The surface this antibody Fv covers is a patch of helices and adjoining loops, part charged and part nonpolar, on an HMA domain-containing protein from Pseudomonadota. All structures and binding outcomes here are computed predictions, with no measurements behind them.

Target sequence: MNIADIMLHVPADLSTKDRDNIERDIQGCDGVVSVHFSKVDAHLLEVAYDPQVVDSDTLRRHVAERGLAVSKIGL

Starting Fv: VH: QVQLQQPGAELVKPGASVKMSCKASGYDSTMLDITWVKQRPGQGLEWIGDIQPAEGDANYNEKFKSKATLTVDTSSSTAYMQLRSLTSEDSAVYYCARPGGFGLSGQAGMAYWGQGTSVTVSS VL: DIVLTQSPVSLAVSLGQRATISCRASESVRSGNNNFMYWYQQKPGQAPKLLIYRASNLASGIPARFSGSGSRTDFTLTIHPVEADDVATYYCQQSLTAPRTFGGGTKLEIK

Structure prediction before any mutation:
Amino acid sequence: MNIADIMLHVPADLSTKDRDNIERDIQGCDGVVSVHFSKVDAHLLEVAYDPQVVDSDTLRRHVAERGLAVSKIGL
Amino acid sequence: QVQLQQPGAELVKPGASVKMSCKASGYDSTMLDITWVKQRPGQGLEWIGDIQPAEGDANYNEKFKSKATLTVDTSSSTAYMQLRSLTSEDSAVYYCARPGGFGLSGQAGMAYWGQGTSVTVSS
Amino acid sequence: DIVLTQSPVSLAVSLGQRATISCRASESVRSGNNNFMYWYQQKPGQAPKLLIYRASNLASGIPARFSGSGSRTDFTLTIHPVEADDVATYYCQQSLTAPRTFGGGTKLEIK
Repeated sequence: MNIADIMLHVPADLSTKDRDNIERDIQGCDGVVSVHFSKVDAHLLEVAYDPQVVDSDTLRRHVAERGLAVSKIGL
Repeated sequence: QVQLQQPGAELVKPGASVKMSCKASGYDSTMLDITWVKQRPGQGLEWIGDIQPAEGDANYNEKFKSKATLTVDTSSSTAYMQLRSLTSEDSAVYYCARPGGFGLSGQAGMAYWGQGTSVTVSS
Repeated sequence: DIVLTQSPVSLAVSLGQRATISCRASESVRSGNNNFMYWYQQKPGQAPKLLIYRASNLASGIPARFSGSGSRTDFTLTIHPVEADDVATYYCQQSLTAPRTFGGGTKLEIK
């Protein structure tokens, strides 16, 4: 299993409940290993995933379709 | 409330190109993803692609990758689609759409649609 | 590409009765516990209107007489009771994998 990492920038000011809901939604996607908003910057969502199961564009799109501006930040 | 403004009609000649706009109004700050959809007369809906405004990255349906170019001008909150090498098969209504605003309950999907641009390719 | 097959192609339903529209996907549109299936209503000369997102969630401003159900490959849009304003074409759409795809549409008429 190969593990890839991506960071998603979500500039909206989200409540703790909203951030928890987003983490839960993405954690539920096939291929996602871990997901959490950064403890250092609450606008950065860190995702570890199996690139053979899901790609980063799909993960970004799943967050964005909830009506959020989302961009990828490469690591 | 959010509105997506599209020109109503474009009459173009075979072999030409057309560039159509999708202007978002009611936005206060950040433009969201814009999805483009084709519908030929009396036919169903086809996804062309979508574009994320922050980086200008577009994802295309492979069927349209050589036909369409998606761009965005965030300063004017306007997305564009250019269709090239027009044929009669390109005569259709072209919609832009975007997600609904984020809220407590969270909503997904294309909640807001433009009125569509009717492209007619004729000599 | 995930092909979406809607049935029936058209139906006629009496006012006050139940309309049931089926959408079958050639591959599962489920990831984890989320089904990336969406339903749209389109009236002649108008843009599509979102009814149901993520298979079973009612979109904002949509009457509760619309409901969605199903999982993985088999999905249903139910309209009960049918009203005159429901005359339209209904499309299912999946967003799990690119290309995003639509069903062929189901036209609802009043008997």

Heavy-chain residues are marked H: and light-chain residues L:, numbered sequentially along each chain; target residues have no prefix. Initially, H:Phe102 in CDR-H3 rests against Leu14, Asp18, Arg66 and Leu68. H:Asp33 forms a salt bridge with Arg60, and L:Arg54 pairs with Asp25 and Glu65. Each candidate is built from, and compared with, the best design so far.

We begin in CDR-H3 with H:G100Y/H:F102W, which is predicted to make the binder stick far less tightly. H:Gly100 lies just beside Arg66 and Gly67, while H:Phe102 is already well surrounded. Both mutations add bulk, so crowding is plausible, but the model finds no reliable placement in which to check.

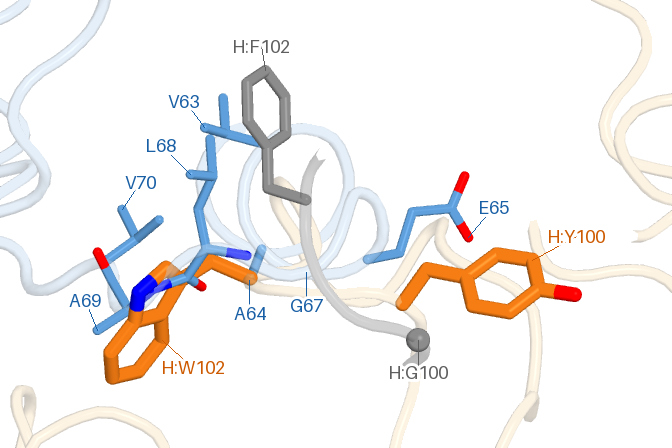
H:G100Y/H:F102W overlaid on the earlier pose near Glu65, Gly67 and Leu68, with old side chains gray, new ones orange and target residues blue. The close-ups each come from a single predicted structure, whose polar contacts are dashed; the discussion ignores those that don't recur across predictions.

Once H:P99L/H:G101Q is made in the same loop, the expected grip loosens. H:Pro99 sits against Glu65 and Gly67, and H:Gly101 grazes Arg66 and Gly67. The variant's position is uncertain; replacing a proline and a glycine may disturb the loop's shape.

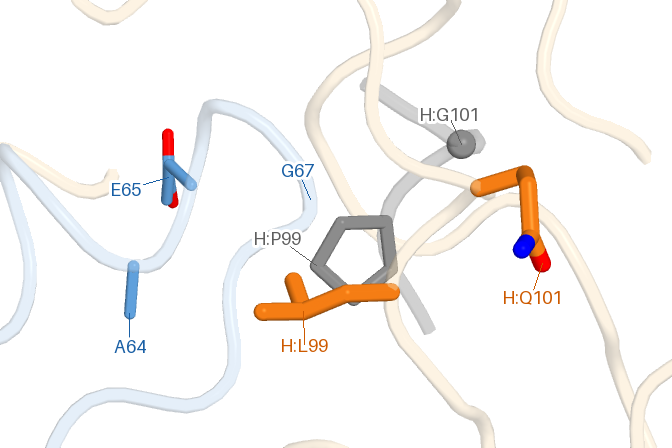
H:P99L/H:G101Q beside Ala64, Glu65 and Gly67.

By the model's reckoning, H:G109K/L:G32D is a much weaker binder, with no dependable pose. L:Gly32 in CDR-L1 normally hydrogen-bonds through its backbone to Asp30, which an aspartate might repel. Lysine could complement Glu65 near H:Gly109, but may lack room. The starting design stays in place.

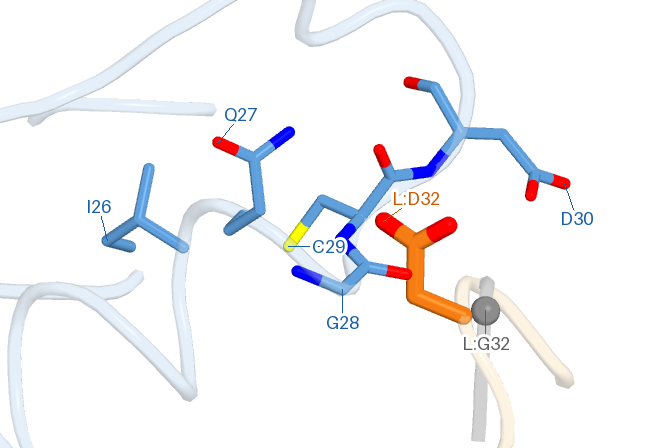
L:G32D overlaid on the earlier pose near Gly28, Cys29 and Asp30.

Put simply, H:A108L/L:A98L tightens predicted binding, and both mutations are carried forward. H:Leu108 extends the alanine's Glu65 contact to Arg66, and L:Leu98 in CDR-L3 settles against Arg61, which alanine only brushed. Charged side chains have nonpolar stems, and the leucines probably exploit these. H:Gly109 also gains a backbone hydrogen bond to Glu65, although H:Phe102 loses touch with Arg66.

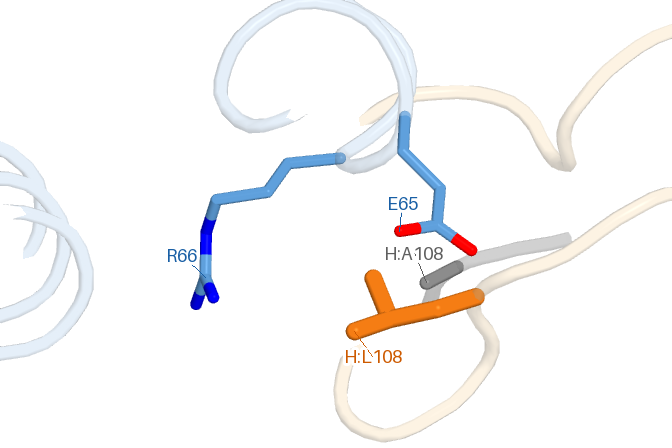
H:A108L beside Glu65 and Arg66.

With H:G100I/H:L108P, the modelled grip becomes far looser. A branched side chain replaces the glycine near Arg66 and Gly67, and a rigid ring replaces the leucine against Glu65 and Arg66. Without a trustworthy pose, neither change can be singled out.

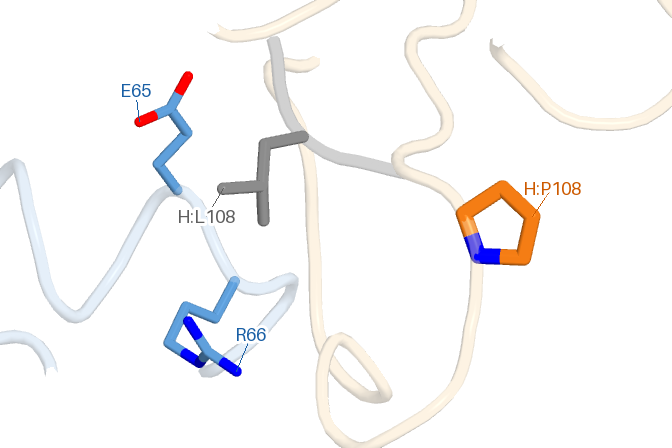
H:L108P overlaid on the earlier pose near Glu65 and Arg66.

The model rates H:P99F/L:R54W/L:L98V a much weaker binder and cannot place it reliably. Tryptophan cannot reproduce the salt bridges from L:Arg54 in CDR-L2 to Asp25 and Glu65, a likely cost. Phenylalanine also adds bulk near Glu65, and valine shortens the side chain facing Arg61.

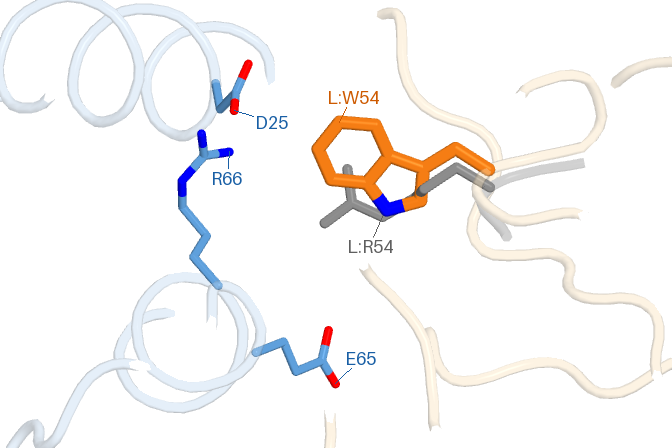
L:R54W beside Asp25, Glu65 and Arg66.

Next, H:A54L/H:G101P/H:L108P makes the binder stick more tightly in the prediction, and becomes the best design so far. In CDR-H2, H:Ala54 hardly reached Ser71, whereas leucine nestles against Pro11, Ala69, Val70 and Ser71, a largely nonpolar patch. H:Pro101 skims the target and H:Pro108 retains only Glu65, but the prolines may stiffen CDR-H3, where H:Phe102 now meets Arg66 and Gly67. The gain comes despite lost hydrogen bonds from H:Gln52 to Arg60 and H:Gly109 to Glu65. Since H:Pro108 is tolerated here, suspicion for the earlier H:G100I/H:L108P result shifts to the isoleucine.

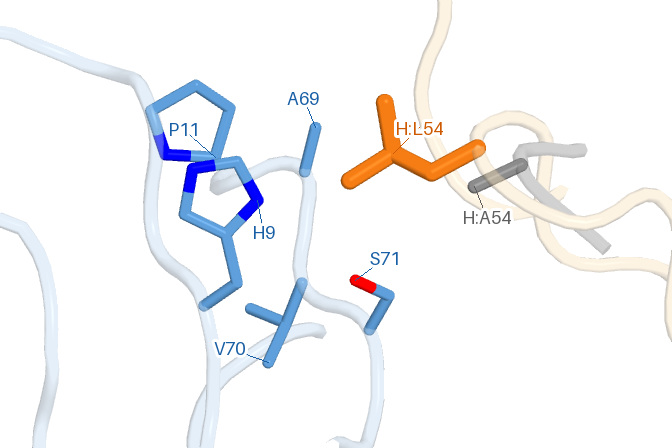
H:A54L beside Pro11, Ala69, Val70 and Ser71.

Once H:G100I/L:N34Y is made, the binder is expected to hold far more loosely. It adopts a different pose: position L:34 in CDR-L1, formerly at the edge of Asp25, now puts its tyrosine against Met7 and Leu44, and H:Ile100 finds no lasting contact. New contacts mean little when the original arrangement is lost.

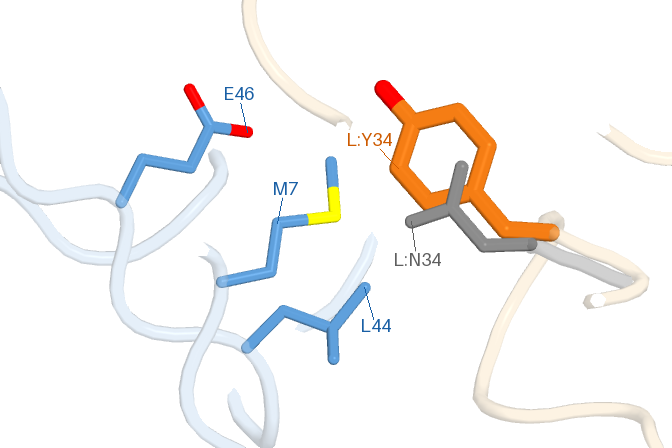
L:N34Y near Met7, Leu44 and Glu46, with the old binder overlaid on the new pose.

By the model's reckoning, H:G103Q/L:N34Y is a stronger binder, and both mutations are kept. This time L:Tyr34 hydrogen-bonds to the side chain and backbone of Asp25 and lies against Asp25, Gly28 and Cys29. Tyrosine offers a broad ring and a hydroxyl, suiting this partly polar spot. Backbone hydrogen bonds also appear from L:Asn33 to Gly28 and H:Gly106 to Arg66. H:Gln103, like the glycine before it, has no stable target contact, though it could act indirectly. The contrast with the previous candidate again implicates H:Ile100.

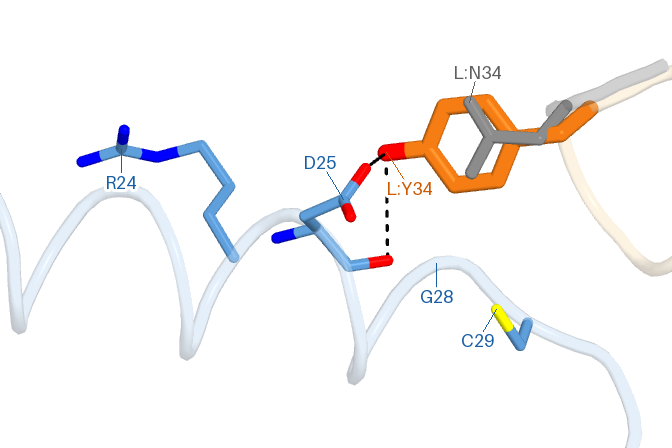
L:N34Y beside Asp25, Gly28 and Cys29.

In short, H:P108L/L:R30I greatly weakens predicted binding. Leucine touches Glu65 and Arg66 as proline now does, yet the backbone hydrogen bonds from H:Phe102 to Gly67 and H:Gly106 to Arg66 disappear. Leucine served in an earlier design, so any preference for proline probably depends on the surrounding loop. Isoleucine also removes a positive charge near Asp30, which may contribute.

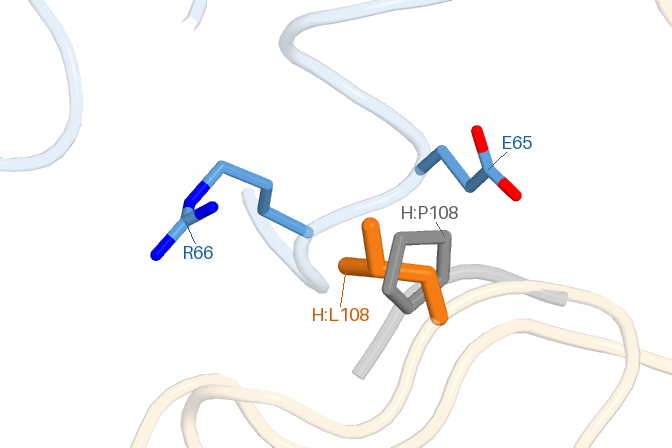
H:P108L beside Glu65 and Arg66.

After L:F36L/L:L98A, the computed grip is looser. Both side chains shrink: leucine scarcely reaches His62, where L:Phe36 in CDR-L1 rested, and alanine gives up Arg61. L:Tyr34 and L:Arg54 pick up contacts with His62, apparently without making up the loss, and H:Phe102 loses contact with Ile22.

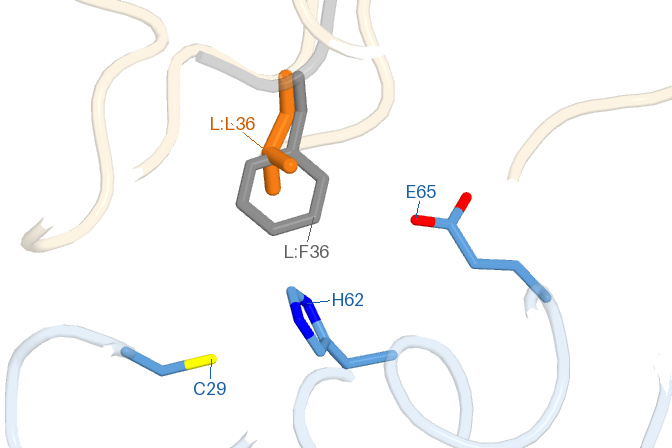
L:F36L beside Cys29, His62 and Glu65.

The model judges H:F102Y/L:R100L a weaker binder. The chemistry looks attractive: tyrosine keeps most of the phenylalanine's contacts and hydrogen-bonds to Asp18, while leucine in CDR-L3 removes a positive charge near Arg61. However, H:Leu54 loses Pro11, H:Pro108 loses Arg66, and L:Tyr34 loses its bond to the Asp25 backbone. Those distant losses may outweigh the gains, though the contacts give no clear verdict.

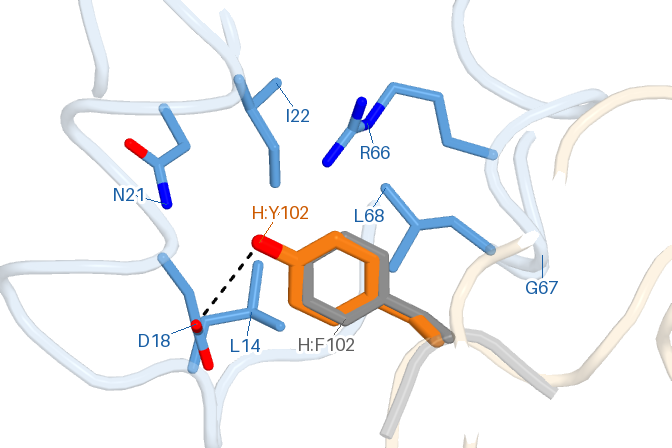
H:F102Y beside Leu14, Asp18, Ile22 and Leu68.

Put simply, H:M31V/H:F102Q/L:L98Q is predicted to stick far less tightly, and its placement is unresolved. Polar glutamines replace both the ring among Leu14, Ile22 and Leu68 and the leucine on Arg61, probably sacrificing nonpolar packing. H:Met31 in CDR-H1 had only grazed Ala69.

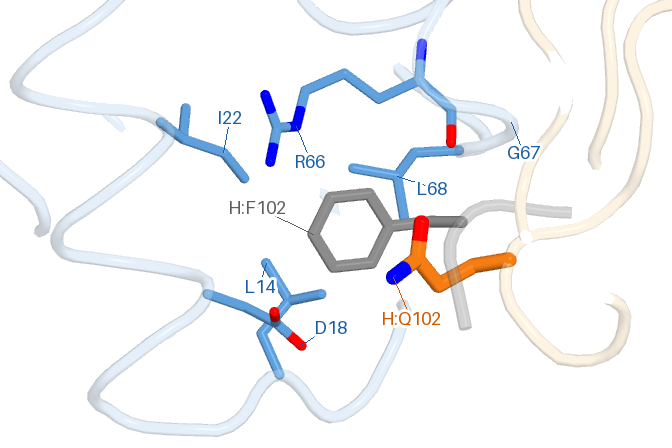
H:F102Q beside Leu14, Ile22 and Leu68.

Once H:Q52N/H:F102R/L:T97D is made, the expected grip is much looser, again without a credible pose. Aspartate near Arg61 and arginine near Asp18 look complementary, but the arginine would bring charge into the phenylalanine's largely nonpolar pocket. Asparagine also shortens the CDR-H2 side chain resting on Arg60.

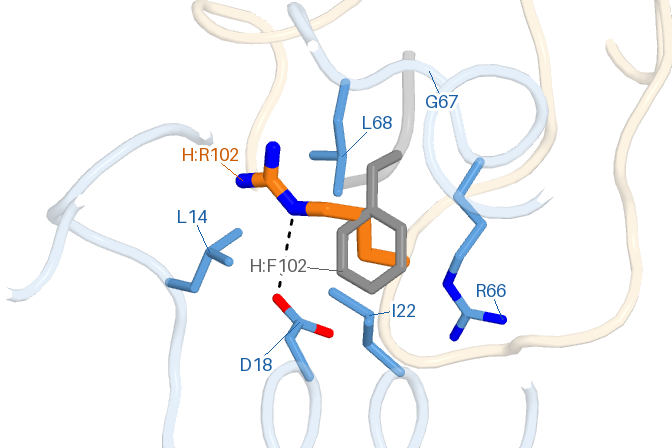
H:F102R beside Leu14, Asp18, Ile22 and Leu68.

In the model's estimate, H:L54W/H:P108H is a far weaker binder. Tryptophan merely brushes Pro11 and Ser71, suggesting it is too large to sit where leucine did. Histidine adds a hydrogen bond to Glu65, but the backbone bonds to Gly67 and Arg66 vanish, just as when leucine replaced this proline.

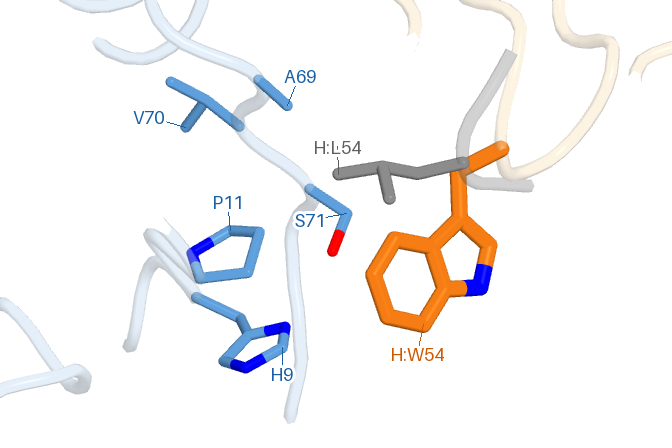
H:L54W beside Pro11, Ala69, Val70 and Ser71.

Put plainly, H:L32Y/L:L96V loosens predicted binding greatly. H:Leu32 in CDR-H1 fits against Gly67 and Leu68, where tyrosine may be too bulky, while L:Leu96 in CDR-L3 lightly touches Thr58, Arg61 and His62. No convincing pose emerges to separate their effects.

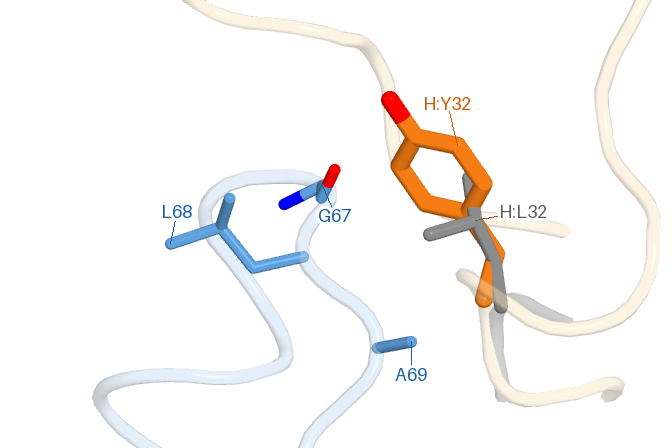
H:L32Y overlaid on the earlier pose near Gly67, Leu68 and Ala69.

The best design overall is therefore the one completed by H:G103Q/L:N34Y. Relative to the start it carries H:A54L/H:G101P/H:G103Q/H:A108P/L:N34Y/L:A98L, and it is predicted to bind far more strongly, with a confidently modelled interface.

Final Fv: VH: QVQLQQPGAELVKPGASVKMSCKASGYDSTMLDITWVKQRPGQGLEWIGDIQPLEGDANYNEKFKSKATLTVDTSSSTAYMQLRSLTSEDSAVYYCARPGPFQLSGQPGMAYWGQGTSVTVSS VL: DIVLTQSPVSLAVSLGQRATISCRASESVRSGNYNFMYWYQQKPGQAPKLLIYRASNLASGIPARFSGSGSRTDFTLTIHPVEADDVATYYCQQSLTLPRTFGGGTKLEIK

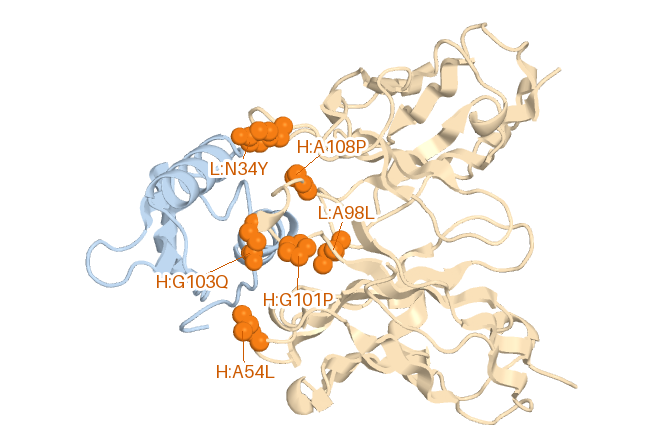
The final complex, with the target pale blue, the binder pale orange and side chains that differ from the start as orange spheres.

Because mutations came in groups, the lessons for single positions are inferences. For this target, the predictions favor well-fitted nonpolar side chains: phenylalanine at H:102 among Leu14, Ile22 and Leu68, leucine at H:54 on Pro11 and Ala69 to Ser71, leucine at H:32 by Gly67, phenylalanine at L:36 on His62, and leucine at L:98 along Arg61. Polar partners complete the interface, with L:Tyr34 on Asp25, L:Tyr38 on Glu65, L:Arg54 bridging Asp25 and Glu65, and H:Asp33 paired with Arg60.

They also favor a CDR-H3 with glycine at H:100 and prolines at H:99, H:101 and H:108, whose backbone bonds to Arg66 and Gly67. They argue against bulk at H:100, larger rings at H:32, H:54 or H:102, polar replacements for H:Phe102, an acid facing Asp30, and gaining a side-chain hydrogen bond at the expense of established packing and backbone contacts.